Designing a minibinder for carbon monoxide dehydrogenase subunit G

The starting design is a 67-residue minibinder that lays two helices against carbon monoxide dehydrogenase subunit G from Hyphomicrobiales. Helix 1 runs along a largely hydrophobic surface formed by the target's strands and helices, and helix 2 adds both nonpolar and polar contacts. Every structure here is predicted, and every binding outcome is computed from those structures rather than measured.

Target sequence: MDLTGEERIAAPREAVWRALNDIETLKAAIPGCEALEWRNATQLEAALAMRFGPIKVRFHGELELSNLNPPVSYTISGAGKGSIAGFVHGSTDVVLTESGNETVLTYIVRGDAGGGIAQIGTRLLSSSARKLADRFFANIGEAASGGGKPAAS

Starting binder sequence: SSGSARVIELFLSSLNFLAAQAAAPAVFEEAERRGASGRELRELERSALRTLEEFEREFERLARRAR

Co-folded model of the target and the binder:
């Protein structure tokens, strides 16, 4: 999965950069997020839970900030493992450009998932999940206004 | 919230959706280990689709913040 986009933000670049200090406050905004806490200056512990009928699945992992070039650019990456099976990893590269008193934020989001045991549920859910994923990433492209449609990976 | 926060929310929401997608095969296998009937497996499929749709709706909410 590769997604690119662009956002115009009505704030000076330094204010947009400082929002990285508040990443942990996003816990309440993320569905199923049970933990989002700094471990040190560049790493957060993350946990999320989801429910499929009577079955609860948890993912535990870590987020990391890297390639920090204040107030211009950064990378945030994450990886997690599921309690039953499965793993996820991803990153986003962000660049902030000044535009008058505003900031243009450009980003490239990459993600991949795998693991889990074969195929019964996968066959049934794959077509639905593909449709939802296609809609999901089309919506990112529309929101970004300046980007083209993302390429599948 | 600021634009950086919004991009990070979009990133985390995309990871959540990928995580839900990665978990789905194991969920059906676990249900079979618990002795789920065919009816129960069909109900589980509907629940899994609702869960995926909930993550999609949250992402769409965040994406519409472009305005």
């Amino acid at each position: 999965m590769d997604l690119t986009g662009e956002e115009r933000i009505a704030a000076p670049r330094e204010a947009v950069w400082r929002a990285l200090n508040d990443i942990e406050t996003l816990k309440a905004a993320i569905p199923g997020c049970e933990a989002l806490e700094w471990r040190n200056a560049t790493q957060l512990e993350a946990a999320l839970a989801m429910r499929f009928g009577p079955i609860k699945v948890r993912f535990h992992g870590e987020l990391e900030l890297s390639n920090l070039n204040p107030p211009v650019s950064y990378t945030i990456s994450g990886a997690g493992k599921g309690s039953i099976a499965g793993f996820v990893h991803g990153s986003t590269d962000v660049v902030l450009t000044e535009s008058g008193n505003e900031t243009v934020l450009t980003y490239i989001v990459r993600g991949d998932a795998g693991g889990g045991i074969a195929q019964i549920g996968t066959r049934l859910l794959s077509s639905s999940a593909r449709k939802l994923a296609d809609r999901f990433f089309a919506n990112i492209g529309e929101a970004a206004s300046g980007g083209g449609k993302p390429a599948a990976s | 919230s600021s634009g950086s926060a919004r991009v990070i929310e979009l990133f985390l929401s995309s990871l959540n959706f990928l995580a839900a997608q990665a978990a789905a095969p194991a969920v059906f296998e676990e249900a079979e280990r618990r002795g789920a009937s065919g009816r129960e497996l069909r109900e589980l499929e509907r629940s899994a689709l609702r869960t995926l749709e909930e993550f999609e709706r949250e992402f769409e909410r965040l994406a519409r913040r472009a305005r």

Each mutant carries one binder substitution and is compared with the current lead, the best design up to that point.

1. Problem: Binder A23, in helix 1, rests against target F52, V57 and F59. Should I expect A23T to boost binding? Solution: No, expect a decline, so the starting design stays. The mutant cannot be placed reliably on the target. Threonine's branch and hydroxyl probably fit this hydrophobic cluster less well than alanine's small methyl group.

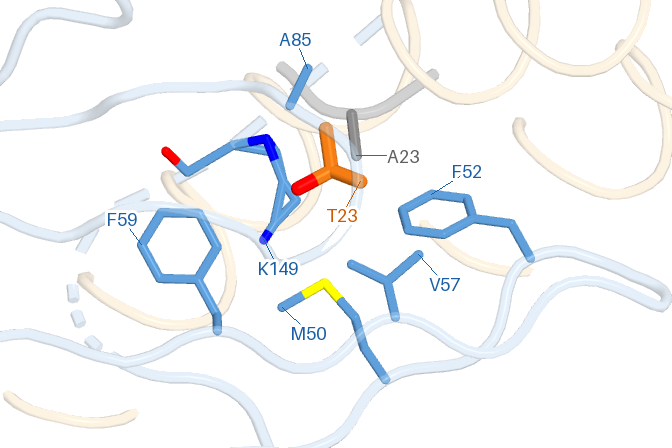
A23T is shown near target F52, V57 and F59, with the old side chain gray, the new one orange and target residues blue. Only one of the repeated predictions is pictured each time, with dashes for its possible hydrogen bonds; the discussion ignores those that don't recur across predictions.

2. Problem: Binder F11, in helix 1, lies on target strand residues I76 and T92. Quick sanity check on F11H: gain, loss, or wash? Solution: A predicted loss, and the substitution is dropped. No dependable pose emerges. The smaller, more polar histidine ring may cover this surface poorly.

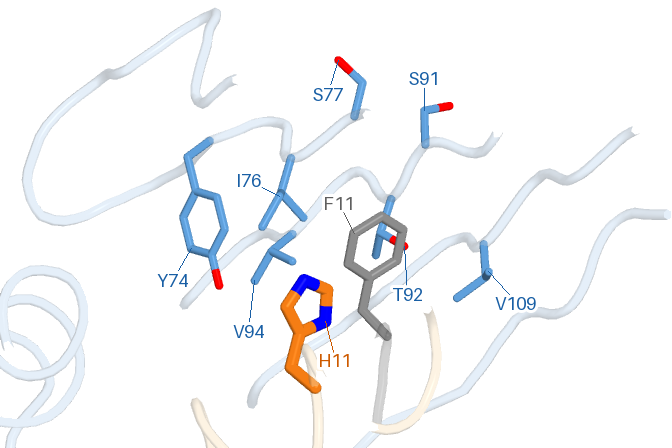
F11H is shown with target Y74, I76, T92 and V94.

3. Problem: Binder I8, early in helix 1, touches target L26. Is the binder worse after I8R than the current lead? Solution: Yes, it is predicted to bind worse, and isoleucine stays. The mutant's placement is uncertain, but burying a charge beside leucine is likely to be costly.

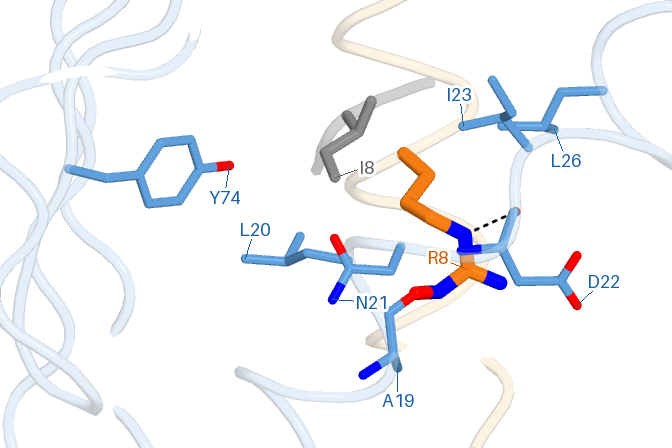
I8R is shown with target L20, I23 and L26.

4. Problem: Binder A24, in helix 1, only grazes target L125. Should I expect A24V to boost binding? Solution: Yes, a large boost is predicted, and this mutant becomes the current lead. The binder shifts, leaving valine in light contact with target F52 and F136. Binder L10, F17 and F28 gain packing on target Y107, L125 and I140, respectively, while binder E56 loses its salt bridge to target R135. Since valine itself touches so little, the benefit may come from reseating the helix.

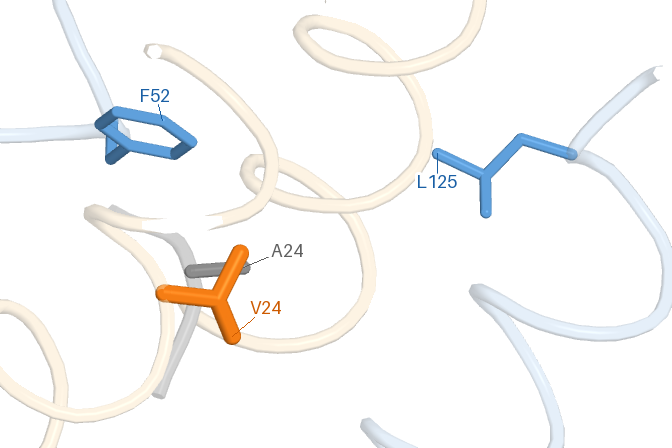
A24V is shown with target F52 and L125.

5. Problem: Binder Q21, in helix 1, makes only glancing contact with target L125. Is Q21K a gain, a loss, or a wash? Solution: A predicted gain, so the current lead now carries A24V and Q21K. The pose moves again, and lysine lies against target F136. Binder F17 trades target L125 for F136, and binder L18 picks up target M1 and A113. Lysine forms no salt bridge here, so its long hydrocarbon stem and the repacking around it are the likelier explanation.

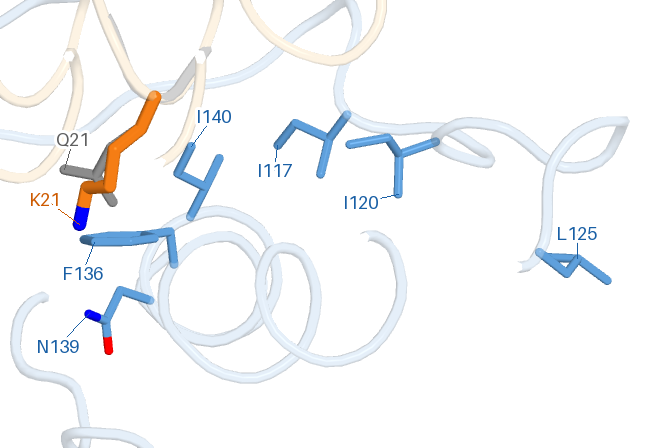
Q21K is shown with target I120, L125 and F136.

6. Problem: Binder E9, in helix 1, brushes target helix residues L26 and A29. Does E9Y make a worse binder than the current lead? Solution: Yes, predicted binding is far worse, and glutamate stays. With no trustworthy pose, the contacts cannot explain why. The ring may be too bulky for this spot, or the lost charge may matter.

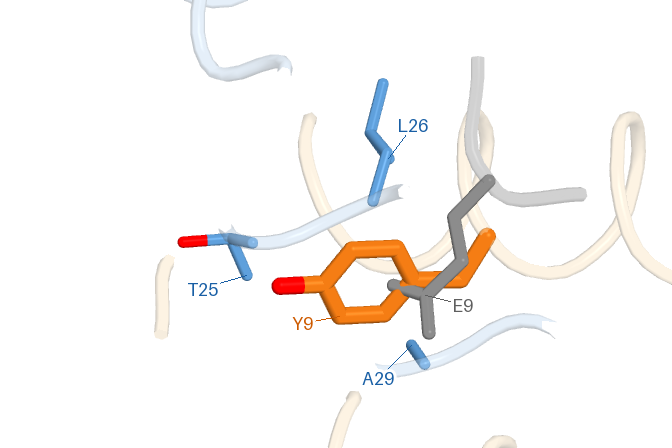
E9Y is shown with target T25, L26 and A29.

7. Problem: Binder A22, in helix 1, lightly touches target F59 and the stretches A85 to F87 and A113 to G116. Should I expect A22L to strengthen binding? Solution: No, expect a decline, and the current lead stands. Leucine packs against target F59, G86, F87, V88 and A113, but binder L18 loses target M1. Filling this space may disturb neighboring packing enough to outweigh the added contact.

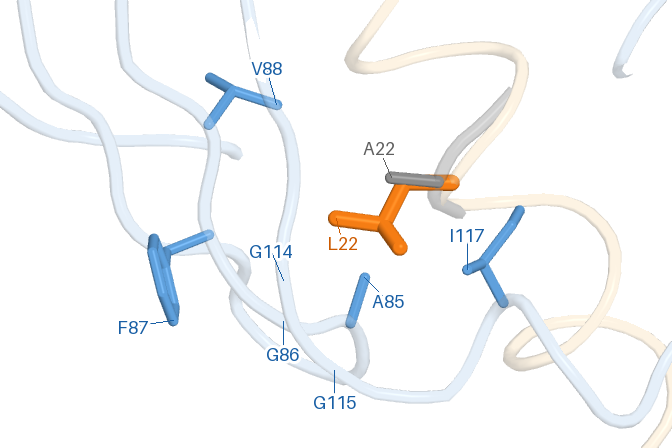
A22L is shown with target G86, F87, V88 and G114.

8. Problem: Binder K21 leans on target F136. Quick check on K21I: gain, loss, or wash? Solution: A large predicted loss, so lysine is kept. Isoleucine contacts target A113 and I120 instead, while binder V24 loses target F137 and binder L15 loses target G78. A shorter, branched side chain seems unable to preserve the arrangement that lysine supports.

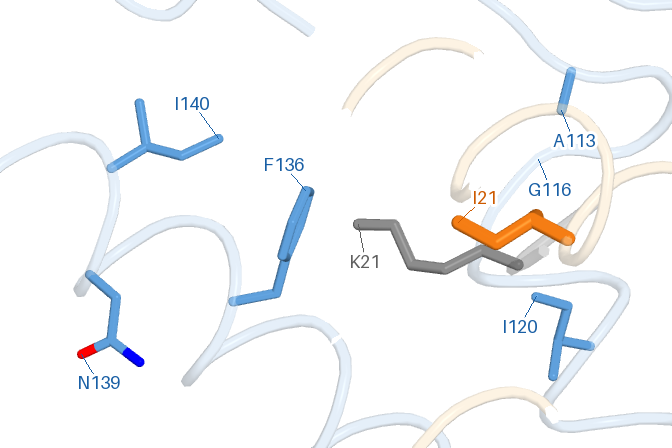
K21I is shown with target A113, I120 and F136.

9. Problem: In the current lead, binder F11 covers target I76, S77, G90, S91 and T92. Is the binder worse after F11H in this setting? Solution: Yes, it is predicted to bind far worse, and phenylalanine stays. Histidine keeps target I76 and T92, even hydrogen bonding to T92, but covers less of the strands. Binder V7 and L10 also lose target Y107 and L3, respectively. The new hydrogen bond apparently cannot replace broad nonpolar packing.

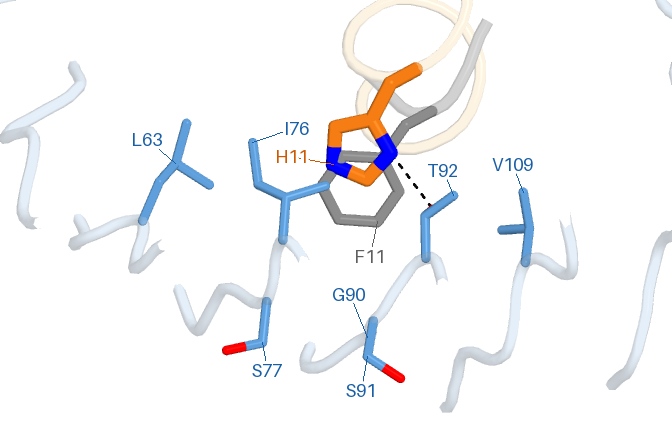
F11H is shown with target I76, S77, G90, S91 and T92.

10. Problem: Binder N16, midway along helix 1, sits against target L48. Should I expect a boost in binding from N16F? Solution: No, expect a steep decline, so asparagine remains. Phenylalanine keeps target L48 and adds I30 and C33. In helix 2, however, binder L52 loses target L132, and binder E53 loses its salt bridge to target R135. Making room for the ring may pull other parts of the interface apart.

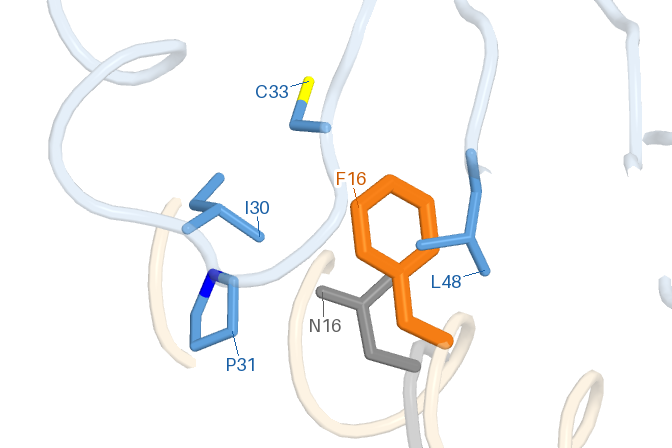
N16F is shown with target I30, P31, C33 and L48.

11. Problem: Binder E56, in helix 2, forms a salt bridge with target R135 in the current lead and touches target F136. Gain, loss, or wash for E56R? Solution: A large computed loss, and the substitution is discarded. Arginine still touches target F136, but the salt bridge is gone, and binder V24 loses target I120 and F137. Reversing the charge probably turns attraction to target R135 into repulsion.

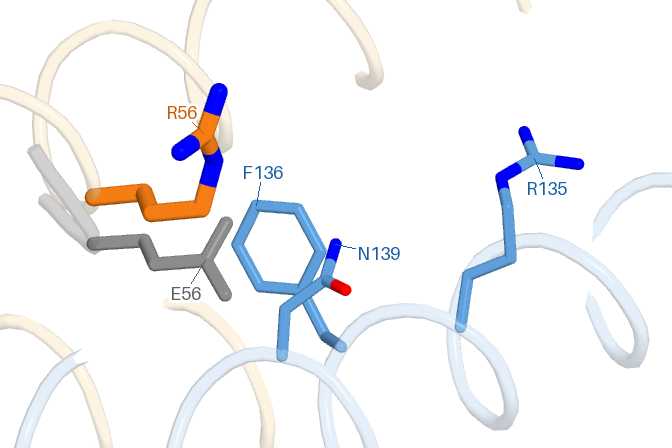
E56R is shown with target R135, F136 and N139.

12. Problem: Binder F28, late in helix 1, rests on target loop residue L124. Is the F28H mutant a worse binder than the current lead? Solution: Yes, its modelled binding is far worse, so phenylalanine is retained. The pose shifts and histidine merely skims target I120, while binder L10 loses target L3 and Y107. A hydrophobic ring against this loop may help keep the whole helix seated.

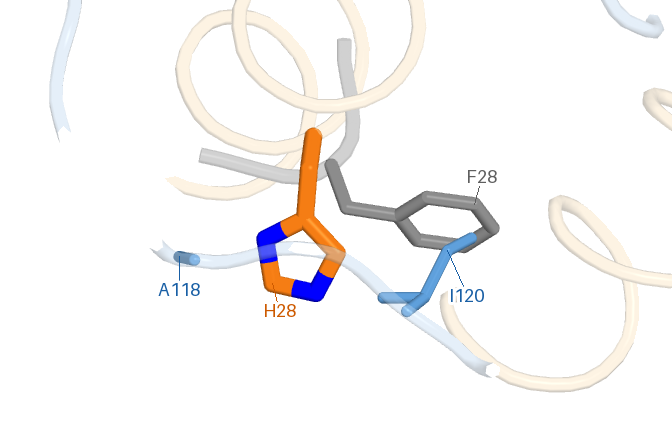
F28H is shown near target A118 and I120, with the old binder overlaid on the new pose.

13. Problem: Binder T51, in helix 2, hydrogen bonds to the backbone of target R51 and touches target F52. Should I expect T51D to improve binding? Solution: No, expect a sharp decline, and threonine stays. The mutant has no reliable placement. Aspartate lacks both threonine's hydroxyl donor and its methyl group, so it probably serves neither contact well.

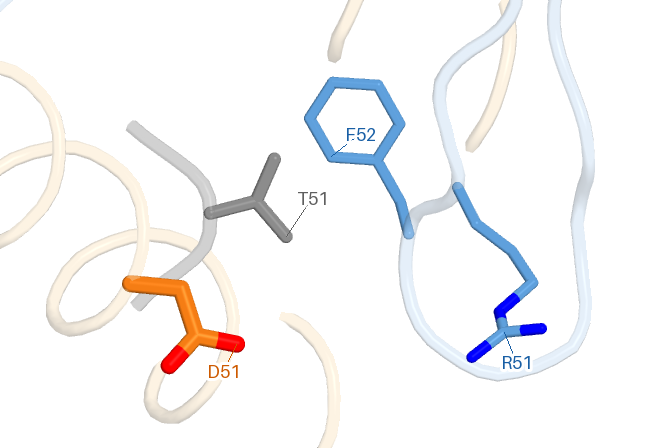
T51D is shown near target R51 and F52, with the mutant overlaid on the earlier design's pose.

14. Problem: Binder R67, in the terminal loop, has faint contact with target L3, T4 and E6. Quick sanity check on R67S: gain, loss, or wash? Solution: A predicted wash, and the current lead is unchanged. Serine makes no lasting contact with the target, and the result suggests that the arginine contributes little.

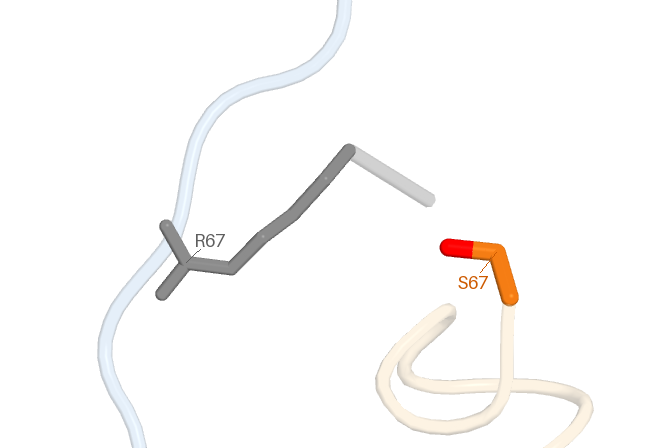
R67S is shown with the old binder overlaid on the new pose and no target residue near enough to draw.

15. Problem: Binder F55, in helix 2, lies against target M50. Does F55L leave the binder worse than the current lead? Solution: Yes, it is expected to bind worse, so the ring stays. Leucine has no consistent target contact. It is still hydrophobic, but probably lacks the reach to meet the methionine.

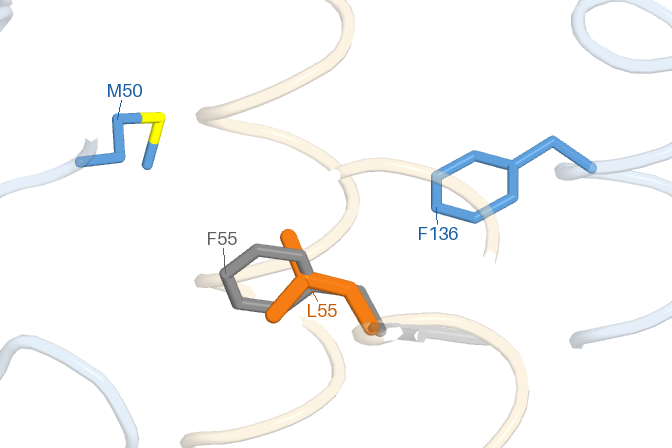
F55L is shown with target M50 and F136.

16. Problem: Binder I8 now nestles against target I23, L26 and I76. Should I expect I8Y to boost binding? Solution: No, expect essentially no change, and isoleucine is kept. Tyrosine preserves those contacts, packs against target L20 and hydrogen bonds to its backbone, while binder V7 loses target Y107. The gains and losses may cancel. This patch seems to accept a large neutral ring more readily than arginine's charge, although the two are tested on different leads.

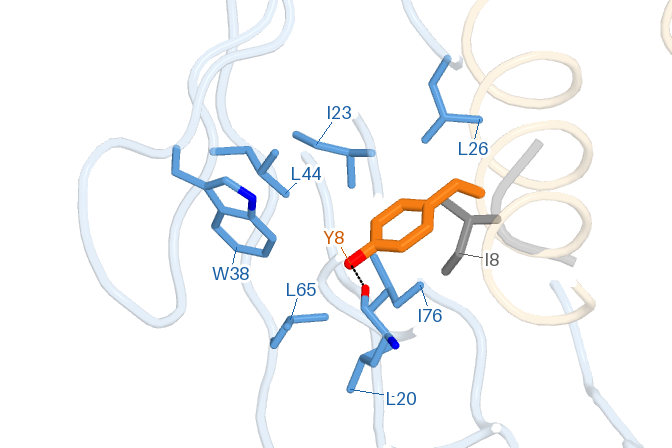
I8Y is shown with target L20, I23, L26 and I76.

17. Problem: Binder E30, late in helix 1, touches target I55. Is E30Q a gain, a loss, or a wash? Solution: A predicted loss, so glutamate remains. Glutamine only brushes target I55 and I84. Binder E32 loses its salt bridge to target R123, though binder E45 gains one to target K131. The two side chains are similar in shape, so charge may matter indirectly, but the contacts do not settle it.

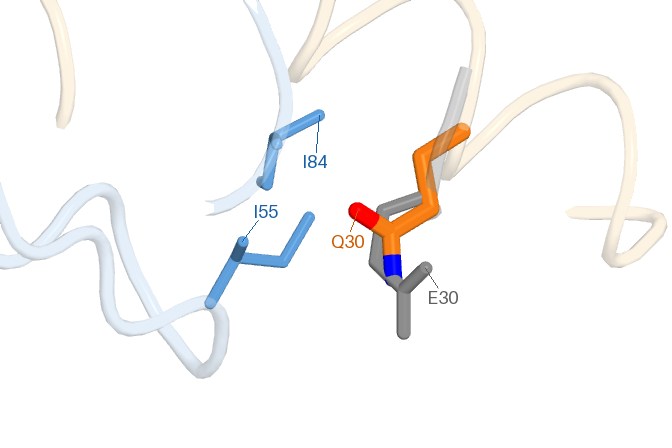
E30Q is shown with target I55 and I84.

18. Problem: Binder K21 lies against the ring of target F136. Is the binder worse after K21Y than the current lead? Solution: Yes, it is predicted to bind far worse, and lysine stays. The binder shifts and tyrosine meets target I117 instead. Binder L15 loses target G78 and H89, and binder V24 loses target F137. Like glutamine and isoleucine, tyrosine does not pack against target F136, which suggests that lysine's slender, flexible reach is what suits this position.

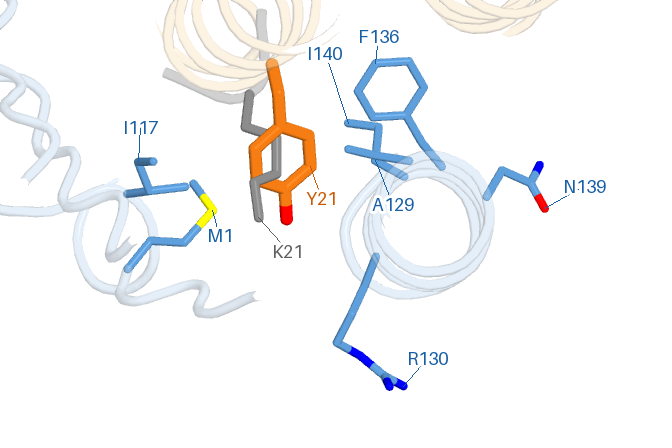
K21Y is shown with target I117, F136 and I140.

The best design overall is mutant 5, which carries A24V and Q21K. It is predicted to bind far better than the starting design, and its interface is modelled with confidence.

Final binder sequence: SSGSARVIELFLSSLNFLAAKAAVPAVFEEAERRGASGRELRELERSALRTLEEFEREFERLARRAR

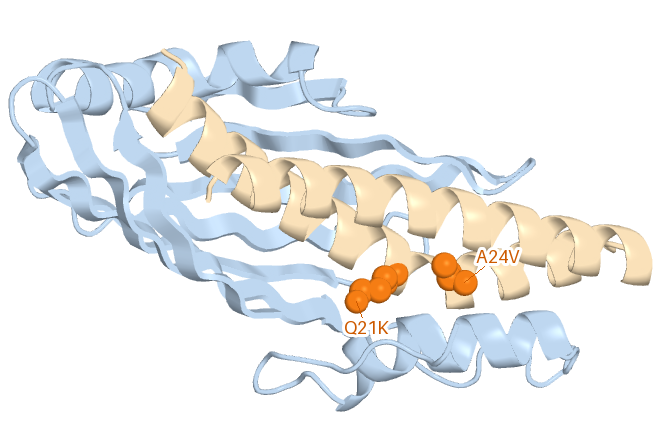
The whole final complex is shown with the target pale blue, the binder pale orange and the side chains from Q21K and A24V as orange spheres.

What does this target want from a binder? The predictions favor a mostly hydrophobic face on helix 1, with side chains closely matched to the space available. Binder F11 covers the target strands around I76 and T92, and binder F28 meets target L124, with phenylalanine preferred to histidine at both. Binder position 8 accepts isoleucine or tyrosine. Alanine is favored at binder positions 22 and 23, valine at 24, where it ends up against target F52, I120 and F137, and lysine at 21, beside target F136.

On helix 2, the predictions favor binder T51 for the backbone of target R51, the full reach of binder F55 for target M50, and the negative charge of binder E56 for target R135. They argue against arginine at binder positions 8 and 56, aspartate at 51 and neutralizing binder E30. They also discourage the larger hydrophobic residues tried at binder positions 9, 16 and 22. At 16 and 22, the new side chain touches more of the target, yet contacts elsewhere are lost and predicted binding falls.